Client: A phenylalanine sits on one of the helices forming the site my nanobody faces on UPF0342 protein HMPREF9703_00954.

The target sequence is: MSVNIYDAANQLERDLRKTDQYKKLEEAFETLQKDDEAKALFDQFRLTQQTLQQKQMTGQEIGEDEAKQAQELSQKVGNNDVLSELIQAEQELGQMIEEINQIALKPIQELYQANQPKQPDLSVVPDEAENSEDN

The starting nanobody is: EVQLVESGGGLVQAGGSLRLSCAASGFDISIYIMDWYRQAPGKQRVVVASILGGGKTSYSNSVKGRFTISRDNAKNTVYLQMNSLKPEDTAVYYCAARQPFSIPGLRPYYWGQGTQVTVSS

Backbone model:
């Protein structure tokens, strides 16, 4: 028997676009594009993320002033209502994606559960004293 | 090495309180969003509280008004104050860290190993 799993995957993509979670994220981005101050802060934070990631990958140190500036920028991002709503929408969608992932992985998890090594049987009391000593 | 280590779990009677801690090492939590998740036996892991870099918090409906998430960036630590505990709060609680403005599911979360909370009736 053969199934085309990618038909189901493509249907999932279409249905995802119709969820409240996706629509909330879409609206949050639309709001961002209309707010010049929030957009500038978003772009600055994204550039900072890229810079810090590149330094981590290349082993470069992050200076004390640079780290403090990144922390202050992170606080401005979290205190901006437009950006914090975008972050909230990302979290809600992320929870849905995690749930979908767990559903998709369930058959594999069941196979590994069925093939787990046996634990030592520490609670077995041998049916010893009365039976095994009946010579 | 990046680590998140939860502590403060235990057994408590219904109506009681616990404070969970999550100590981070190997990275600075101040630029991360910090989450608490829980996983009850036989259930999917779900987020119960989040705190952004600016201190804005969010909670699941099941814990609103009873749980409080907070952060102490100087100690690189996140807390979950859990009040008015119910038997349905029994779960393994996980601390997680993520960067904002990432595609959900394509960026690795950092996860702790979890701490057990058991609420007896």
């Amino acid at each position: 028997m053969s199934v085309n799993i990618y038909d189901a995957a493509n249907q999932l993509e279409r249905d995802l676009r119709k969820t409240d979670q996706y629509k909330k994220l879409e609206e949050a981005f639309e709001t961002l594009q209309k707010d010049d101050e929030a957009k500038a802060l978003f772009d600055q934070f994204r550039l900072t993320q890229q810079t810090l990631q590149q330094k981590q990958m290349t082993g470069q140190e992050i200076g004390e002033d640079e780290a403090k500036q990144a922390q202050e920028l992170s606080q401005k991002v979290g205190n901006n209502d437009v950006l914090s709503e975008l972050i909230q929408a990302e979290q809600e969608l992320g929870q849905m994606i995690e749930e979908i992932n767990q559903i998709a992985l369930k058959p594999i998890q069941e196979l590994y559960q069925a093939n787990q090594p046996k634990q030592p049987d520490l609670s077995v009391v041998p049916d010893e004293a009365e039976n095994s000593e009946d010579n | 090495e990046v680590q998140l280590v939860e502590s403060g779990g235990g057994l408590v009677q219904a109506g009681g309180s616990l404070r969970l801690s999550c100590a981070a090492s190997g990275f600075d939590i101040s630029i991360y969003i910090m989450d608490w998740y829980r996983q009850a036996p036989g259930k999917q892991r779900v987020v119960v509280a989040s705190i952004l870099g600016g201190g804005k918090t969010s909670y699941s409906n099941s814990v609103k008004g009873r749980f409080t998430i907070s952060r102490d960036n100087a100690k690189n630590t996140v807390y979950l104050q859990m009040n008015s505990l119910k038997p349905e709060d029994t779960a393994v609680y996980y601390c997680a860290a993520r960067q904002p403005f990432s595609i959900p599911g394509l960026r690795p979360y950092y996860w702790g190993q979890g701490t057990q909370v058991t609420v007896s009736s």

Consultant: That is target Phe45, numbering each chain sequentially rather than by an antibody scheme. Nothing here is measured; all structures and binding effects are computed predictions.

Client: How does I31M, in CDR1, change affinity for the target?

Consultant: It is predicted to raise it. Binder Ile31 rests against target Leu52 and Ala70, while methionine keeps both and also reaches Phe45, Thr48 and Gln49. The longer, unbranched side chain probably fits this partly hydrophobic surface more fully. This candidate becomes the working design.

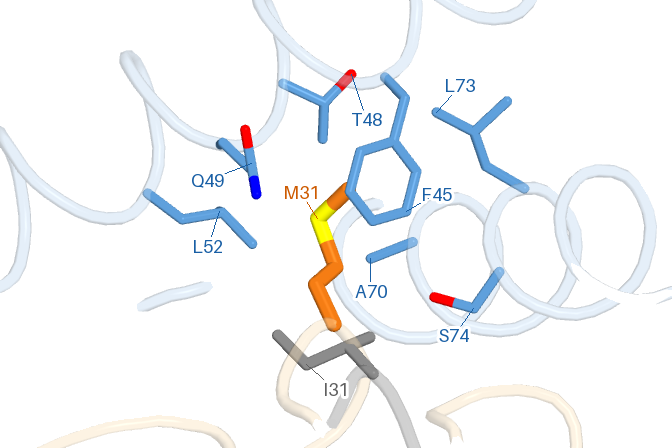
I31M beside target Phe45, Thr48, Gln49, Leu52 and Ala70, with the old side chain gray, the new one orange and target residues blue. Each close-up shows one of several predicted models, with close polar atoms joined by dashes; the text follows the consensus of the predictions, so the two can differ.

Client: Would G26Q/P104R, in CDR1 and CDR3, count as affinity maturation?

Consultant: No, predicted affinity stays flat. Binder position 26 only grazes target Gln56 either way. Pro104 lies against target Glu90, Leu93 and Gly94, whereas arginine merely brushes Gln53. Binder Leu106 now meets Glu90, which may compensate. Neither mutation is kept.

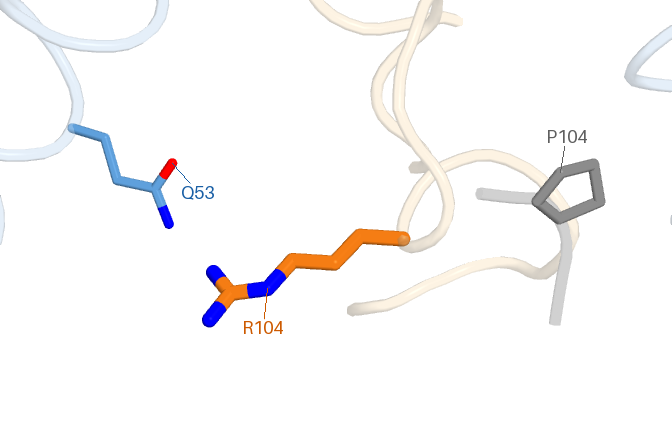
P104R near target Gln53, with the old binder laid onto the new pose.

Client: How do you rate S102G, in CDR3?

Consultant: Harmful to predicted binding, so serine stays. Binder Ser102 hardly meets target Glu90, and glycine skims Glu90 and Arg46. Binder Phe101 even gains a backbone hydrogen bond to Arg46, so the contacts don't explain the decline. Glycine may make the loop too flexible.

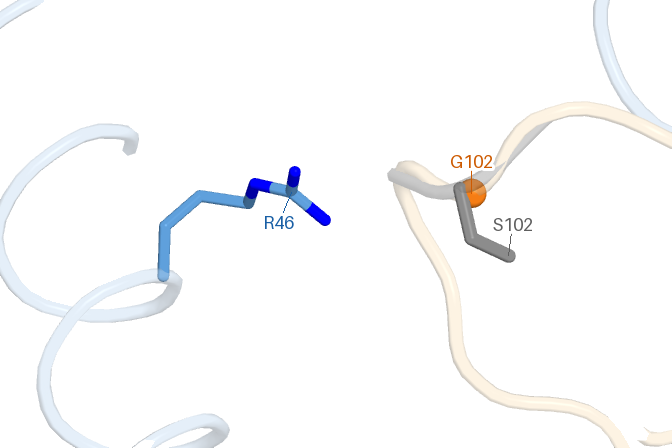
S102G beside target Arg46.

Client: Is S50T, in CDR2, expected to increase affinity?

Consultant: No change is expected. Serine and threonine both make only glancing contact with target Gln91, so the extra methyl group seems to add nothing. The working design stands.

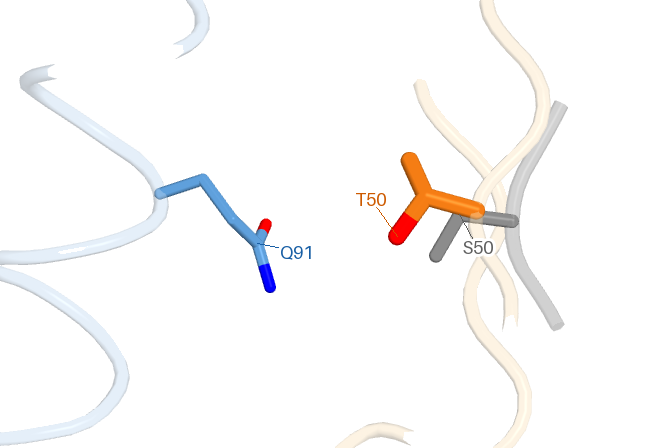
S50T beside target Gln91.

Client: Does D28L, in CDR1, make the binder stick better?

Consultant: Yes, modelled binding improves. Binder Asp28 scarcely engages target Ile62 and Ala67, but leucine settles against both. These nonpolar side chains plausibly prefer a hydrocarbon neighbour to a charged one. The pose shifts and binder Arg98 loses its hydrogen bond to target Gln91, yet D28L joins I31M in the working design.

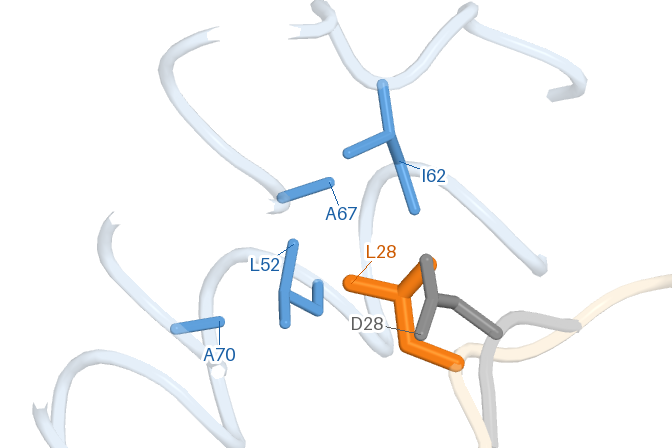
D28L among target Leu52, Ile62, Ala67 and Ala70.

Client: What does F101E, in CDR3, do to affinity?

Consultant: It lowers predicted affinity sharply and is dropped. Binder Phe101 nestles among target Phe42, Phe45, Arg46, Val77, Leu83, Leu86 and Ile87, with a backbone hydrogen bond to Glu90. Glutamate retains only Phe42 and Arg46, probably because burying a charge in this mostly hydrophobic pocket is costly. The pose moves, and target Gln49 trades a backbone hydrogen bond with binder Pro100 for one with Met31.

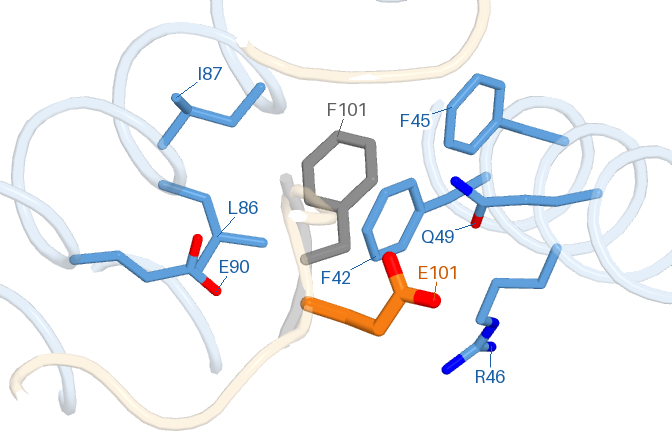
F101E with target Phe42, Phe45, Arg46, Leu86 and Ile87.

Client: Would Y32V/F101M, in CDR1 and CDR3, mature affinity?

Consultant: No, it erodes computed affinity. Valine gives up binder Tyr32's faint contact with target Gln56. Methionine keeps most pocket contacts, with backbone hydrogen bonds to target Arg46 and Glu90, but the pose shifts and binder Pro104 leaves target Leu93 and Gly94. Methionine may fill the pocket less well than a ring, although neither mutation is seen alone. Both are set aside.

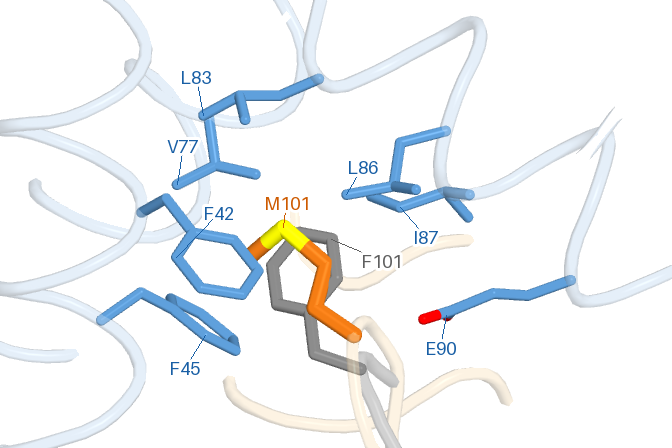
F101M with target Phe42, Phe45, Val77, Leu83, Leu86 and Ile87.

Client: What is your rating of L52M/F101N, in CDR2 and CDR3?

Consultant: Very harmful, by prediction. Binder position 52 leans on target Ile87 with either side chain, but Asn101 holds only target Phe42, suggesting that a small polar residue underfills the pocket. In the shifted pose, target Gln49 again switches from Pro100 to Met31. Binder Tyr32 bonds to target Gln53 and binder Gln44 meets target Glu99, without rescuing the candidate.

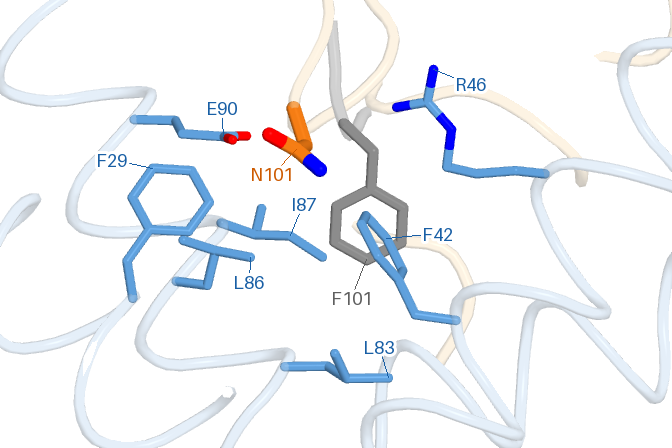
F101N with target Phe42, Arg46, Leu83, Leu86 and Ile87.

Client: Should I expect higher affinity from M31D, in CDR1?

Consultant: No, a large decrease is expected. Binder Met31 fits against target Phe45, Thr48, Gln49, Leu52 and Ala70, while the short, charged aspartate only skims that area, probably leaving its nonpolar parts poorly covered. Binder Pro100 also loses its bond to Gln49. Framework Arg45 gains a salt bridge with target Glu98 and a backbone hydrogen bond to Gln95, apparently too little to compensate. Methionine stays.

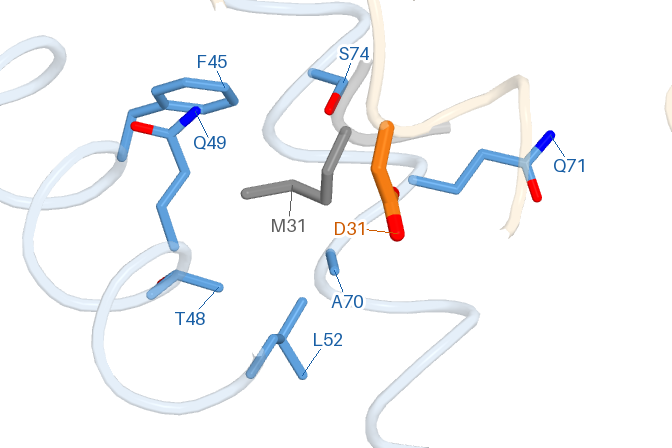
M31D with target Phe45, Thr48, Gln49, Leu52 and Ala70.

Client: Does M31Y/F101E, in CDR1 and CDR3, help the binder hold on?

Consultant: No, predicted binding is far worse, and the pair is discarded. No reliable pose emerges, so the new contacts can't be described. F101E alone already causes a large decline, which leaves the tyrosine's effect unknown.

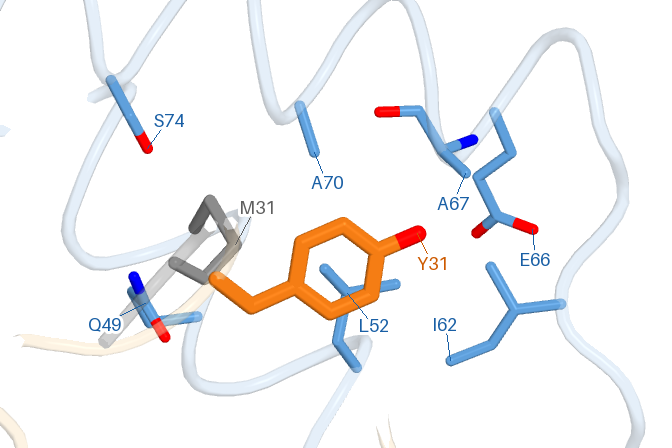
M31Y with target Gln49, Leu52, Ile62 and Ala70.

Client: How does F27M, in CDR1, affect affinity?

Consultant: It leaves predicted affinity about the same. Binder Phe27 just brushes target Gln56 and methionine has no lasting contact, so there seems little to lose. The working design is unchanged.

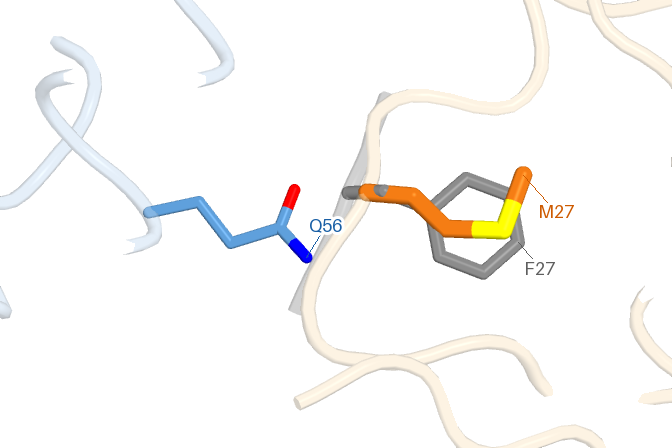
F27M near target Gln56.

Client: Is F101N by itself an affinity-maturing mutation?

Consultant: No, modelled affinity erodes severely. Asparagine loses the ring's pocket contacts and only grazes target Glu90. The pose shifts, repeating the Gln49 switch and the Tyr32 bond to target Gln53, while binder Arg45 pairs with target Glu98. These polar gains apparently cannot replace a buried ring, and the damage needs no help from L52M. Phe101 remains.

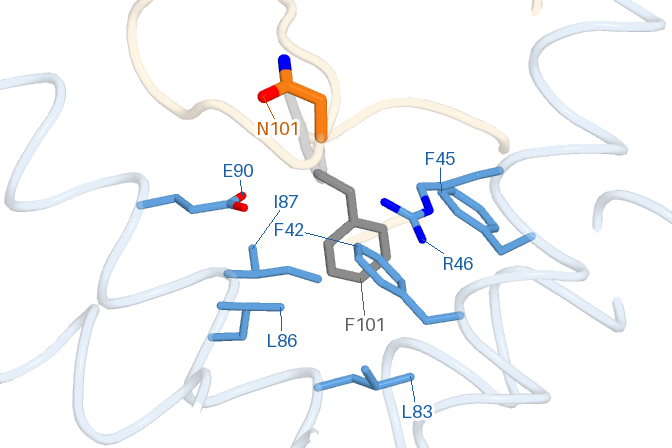
F101N with target Phe42, Phe45, Ile87 and Glu90.

Client: How would you rate P104L, in CDR3?

Consultant: Neutral, by prediction, and not carried forward. Leucine loses proline's contacts with target Glu90, Leu93 and Gly94, while binder Leu106 comes against Glu90. As in the candidate containing P104R, a neighbour may cover the loss.

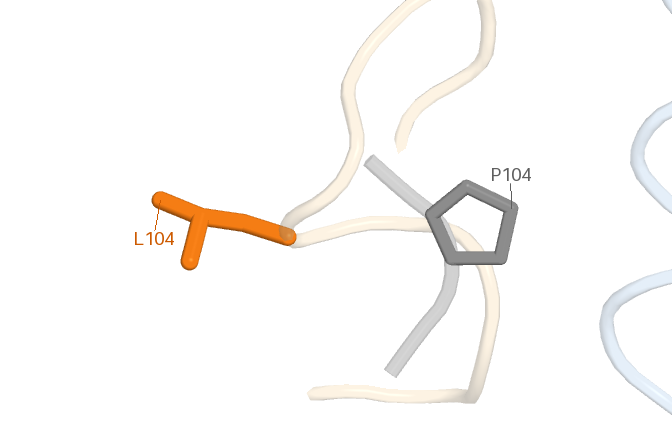
P104L with the old binder laid onto the new pose and no target residue close enough to draw.

Client: Is an affinity gain expected from G26L, in CDR1?

Consultant: No real change is expected. Like glycine and glutamine, leucine hardly reaches target Gln56, suggesting a peripheral position. The pose moves and binder Arg98 comes away from target Gln91, at no evident cost. Glycine stays.

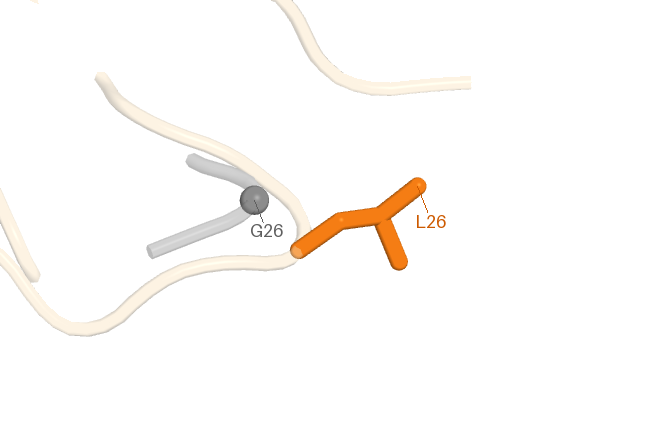
G26L, with no target residue near enough to draw.

Client: Does the CDR1 reversion M31I make the binder stick better?

Consultant: No, computed binding worsens. The pose shifts, and isoleucine holds target Phe45, Leu52 and Ala70 but lets go of Thr48 and Gln49. Reach and shape therefore seem to matter alongside hydrophobicity. The working design keeps Met31.

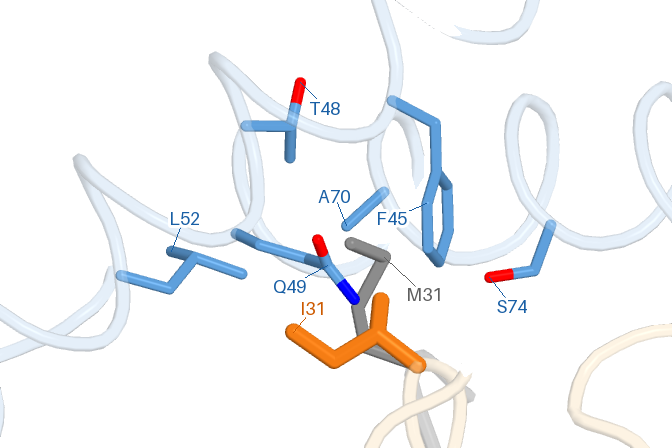
M31I with target Phe45, Thr48, Gln49, Leu52 and Ala70.

Client: How does G53L/R107G, in CDR2 and CDR3, change affinity?

Consultant: It is predicted to raise it, and both mutations enter the working design. Binder Gly53 scarcely meets target Ser74, whereas leucine presses against Phe45, Ser74 and Val77. Binder position 107 has no stable contact before or after. Binder Gln44 and Ser58 gain hydrogen bonds to target Gln109 and Gln91 respectively, while binder Arg98 leaves Gln91 and Pro104 leaves target Gly94. Added hydrophobic packing is a plausible cause, but the two mutations' effects can't be separated.

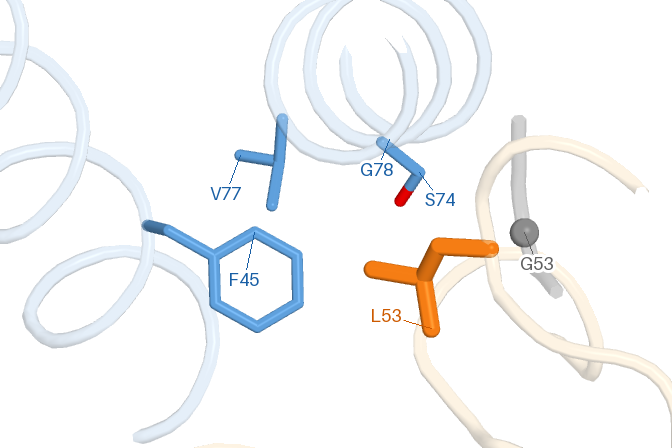
G53L with target Phe45, Ser74, Val77 and Gly78.

Client: Would F27I, in CDR1, mature affinity?

Consultant: No, predicted affinity stays level. Isoleucine, like methionine, gives up only a faint contact with target Gln56, which seems dispensable. It isn't adopted.

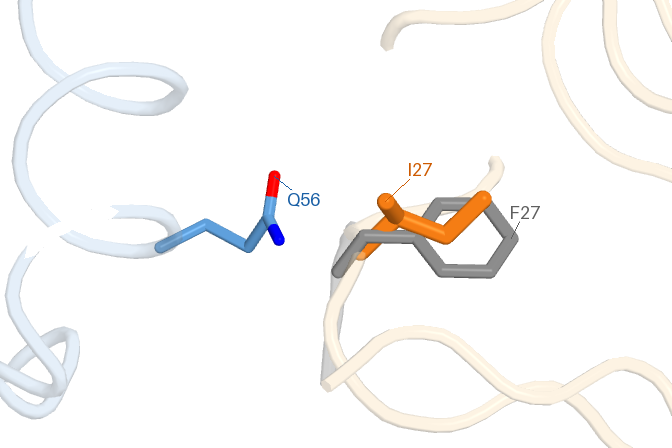
F27I near target Gln56.

Client: Which design comes out best overall?

Consultant: The one carrying D28L/I31M/G53L/R107G. It is predicted to bind far better than the start, with a confidently modelled interface.

Its sequence is: EVQLVESGGGLVQAGGSLRLSCAASGFLISMYIMDWYRQAPGKQRVVVASILLGGKTSYSNSVKGRFTISRDNAKNTVYLQMNSLKPEDTAVYYCAARQPFSIPGLGPYYWGQGTQVTVSS

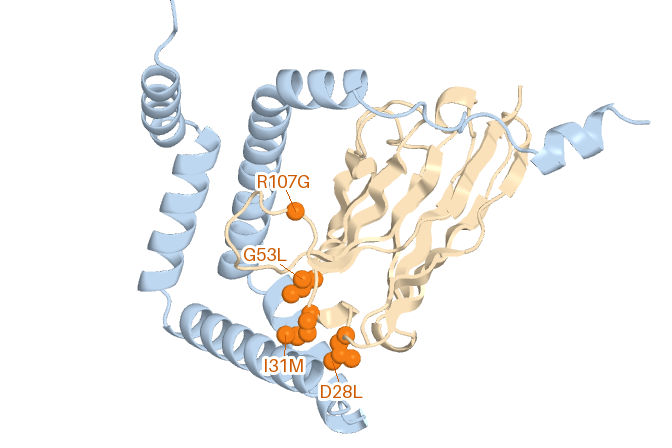
The whole final complex, with the target pale blue, the binder pale orange and side chains that differ from the start as orange spheres.

Client: What does this target want from a binder?

Consultant: The predictions favor hydrophobic side chains gathered around target Phe45. On the binder, that means Phe101 filling the pocket lined by target Phe42, Val77, Leu83, Leu86 and Ile87, and a long, flexible Met31 reaching target Thr48 and Gln49. They also favor Leu28 against target Ile62 and Ala67, and Leu53 against Phe45 and Val77, the latter seen only with Gly107. Binder Ser30, Pro100 and Phe101 add backbone hydrogen bonds to target Ser74, Gln49 and Glu90.

The mutations tried at binder positions 26, 27, 50 and 104 make little predicted difference. The predictions argue against glycine at 102, isoleucine at 31 and aspartate at 28, and most strongly against aspartate at 31 and glutamate or asparagine at 101.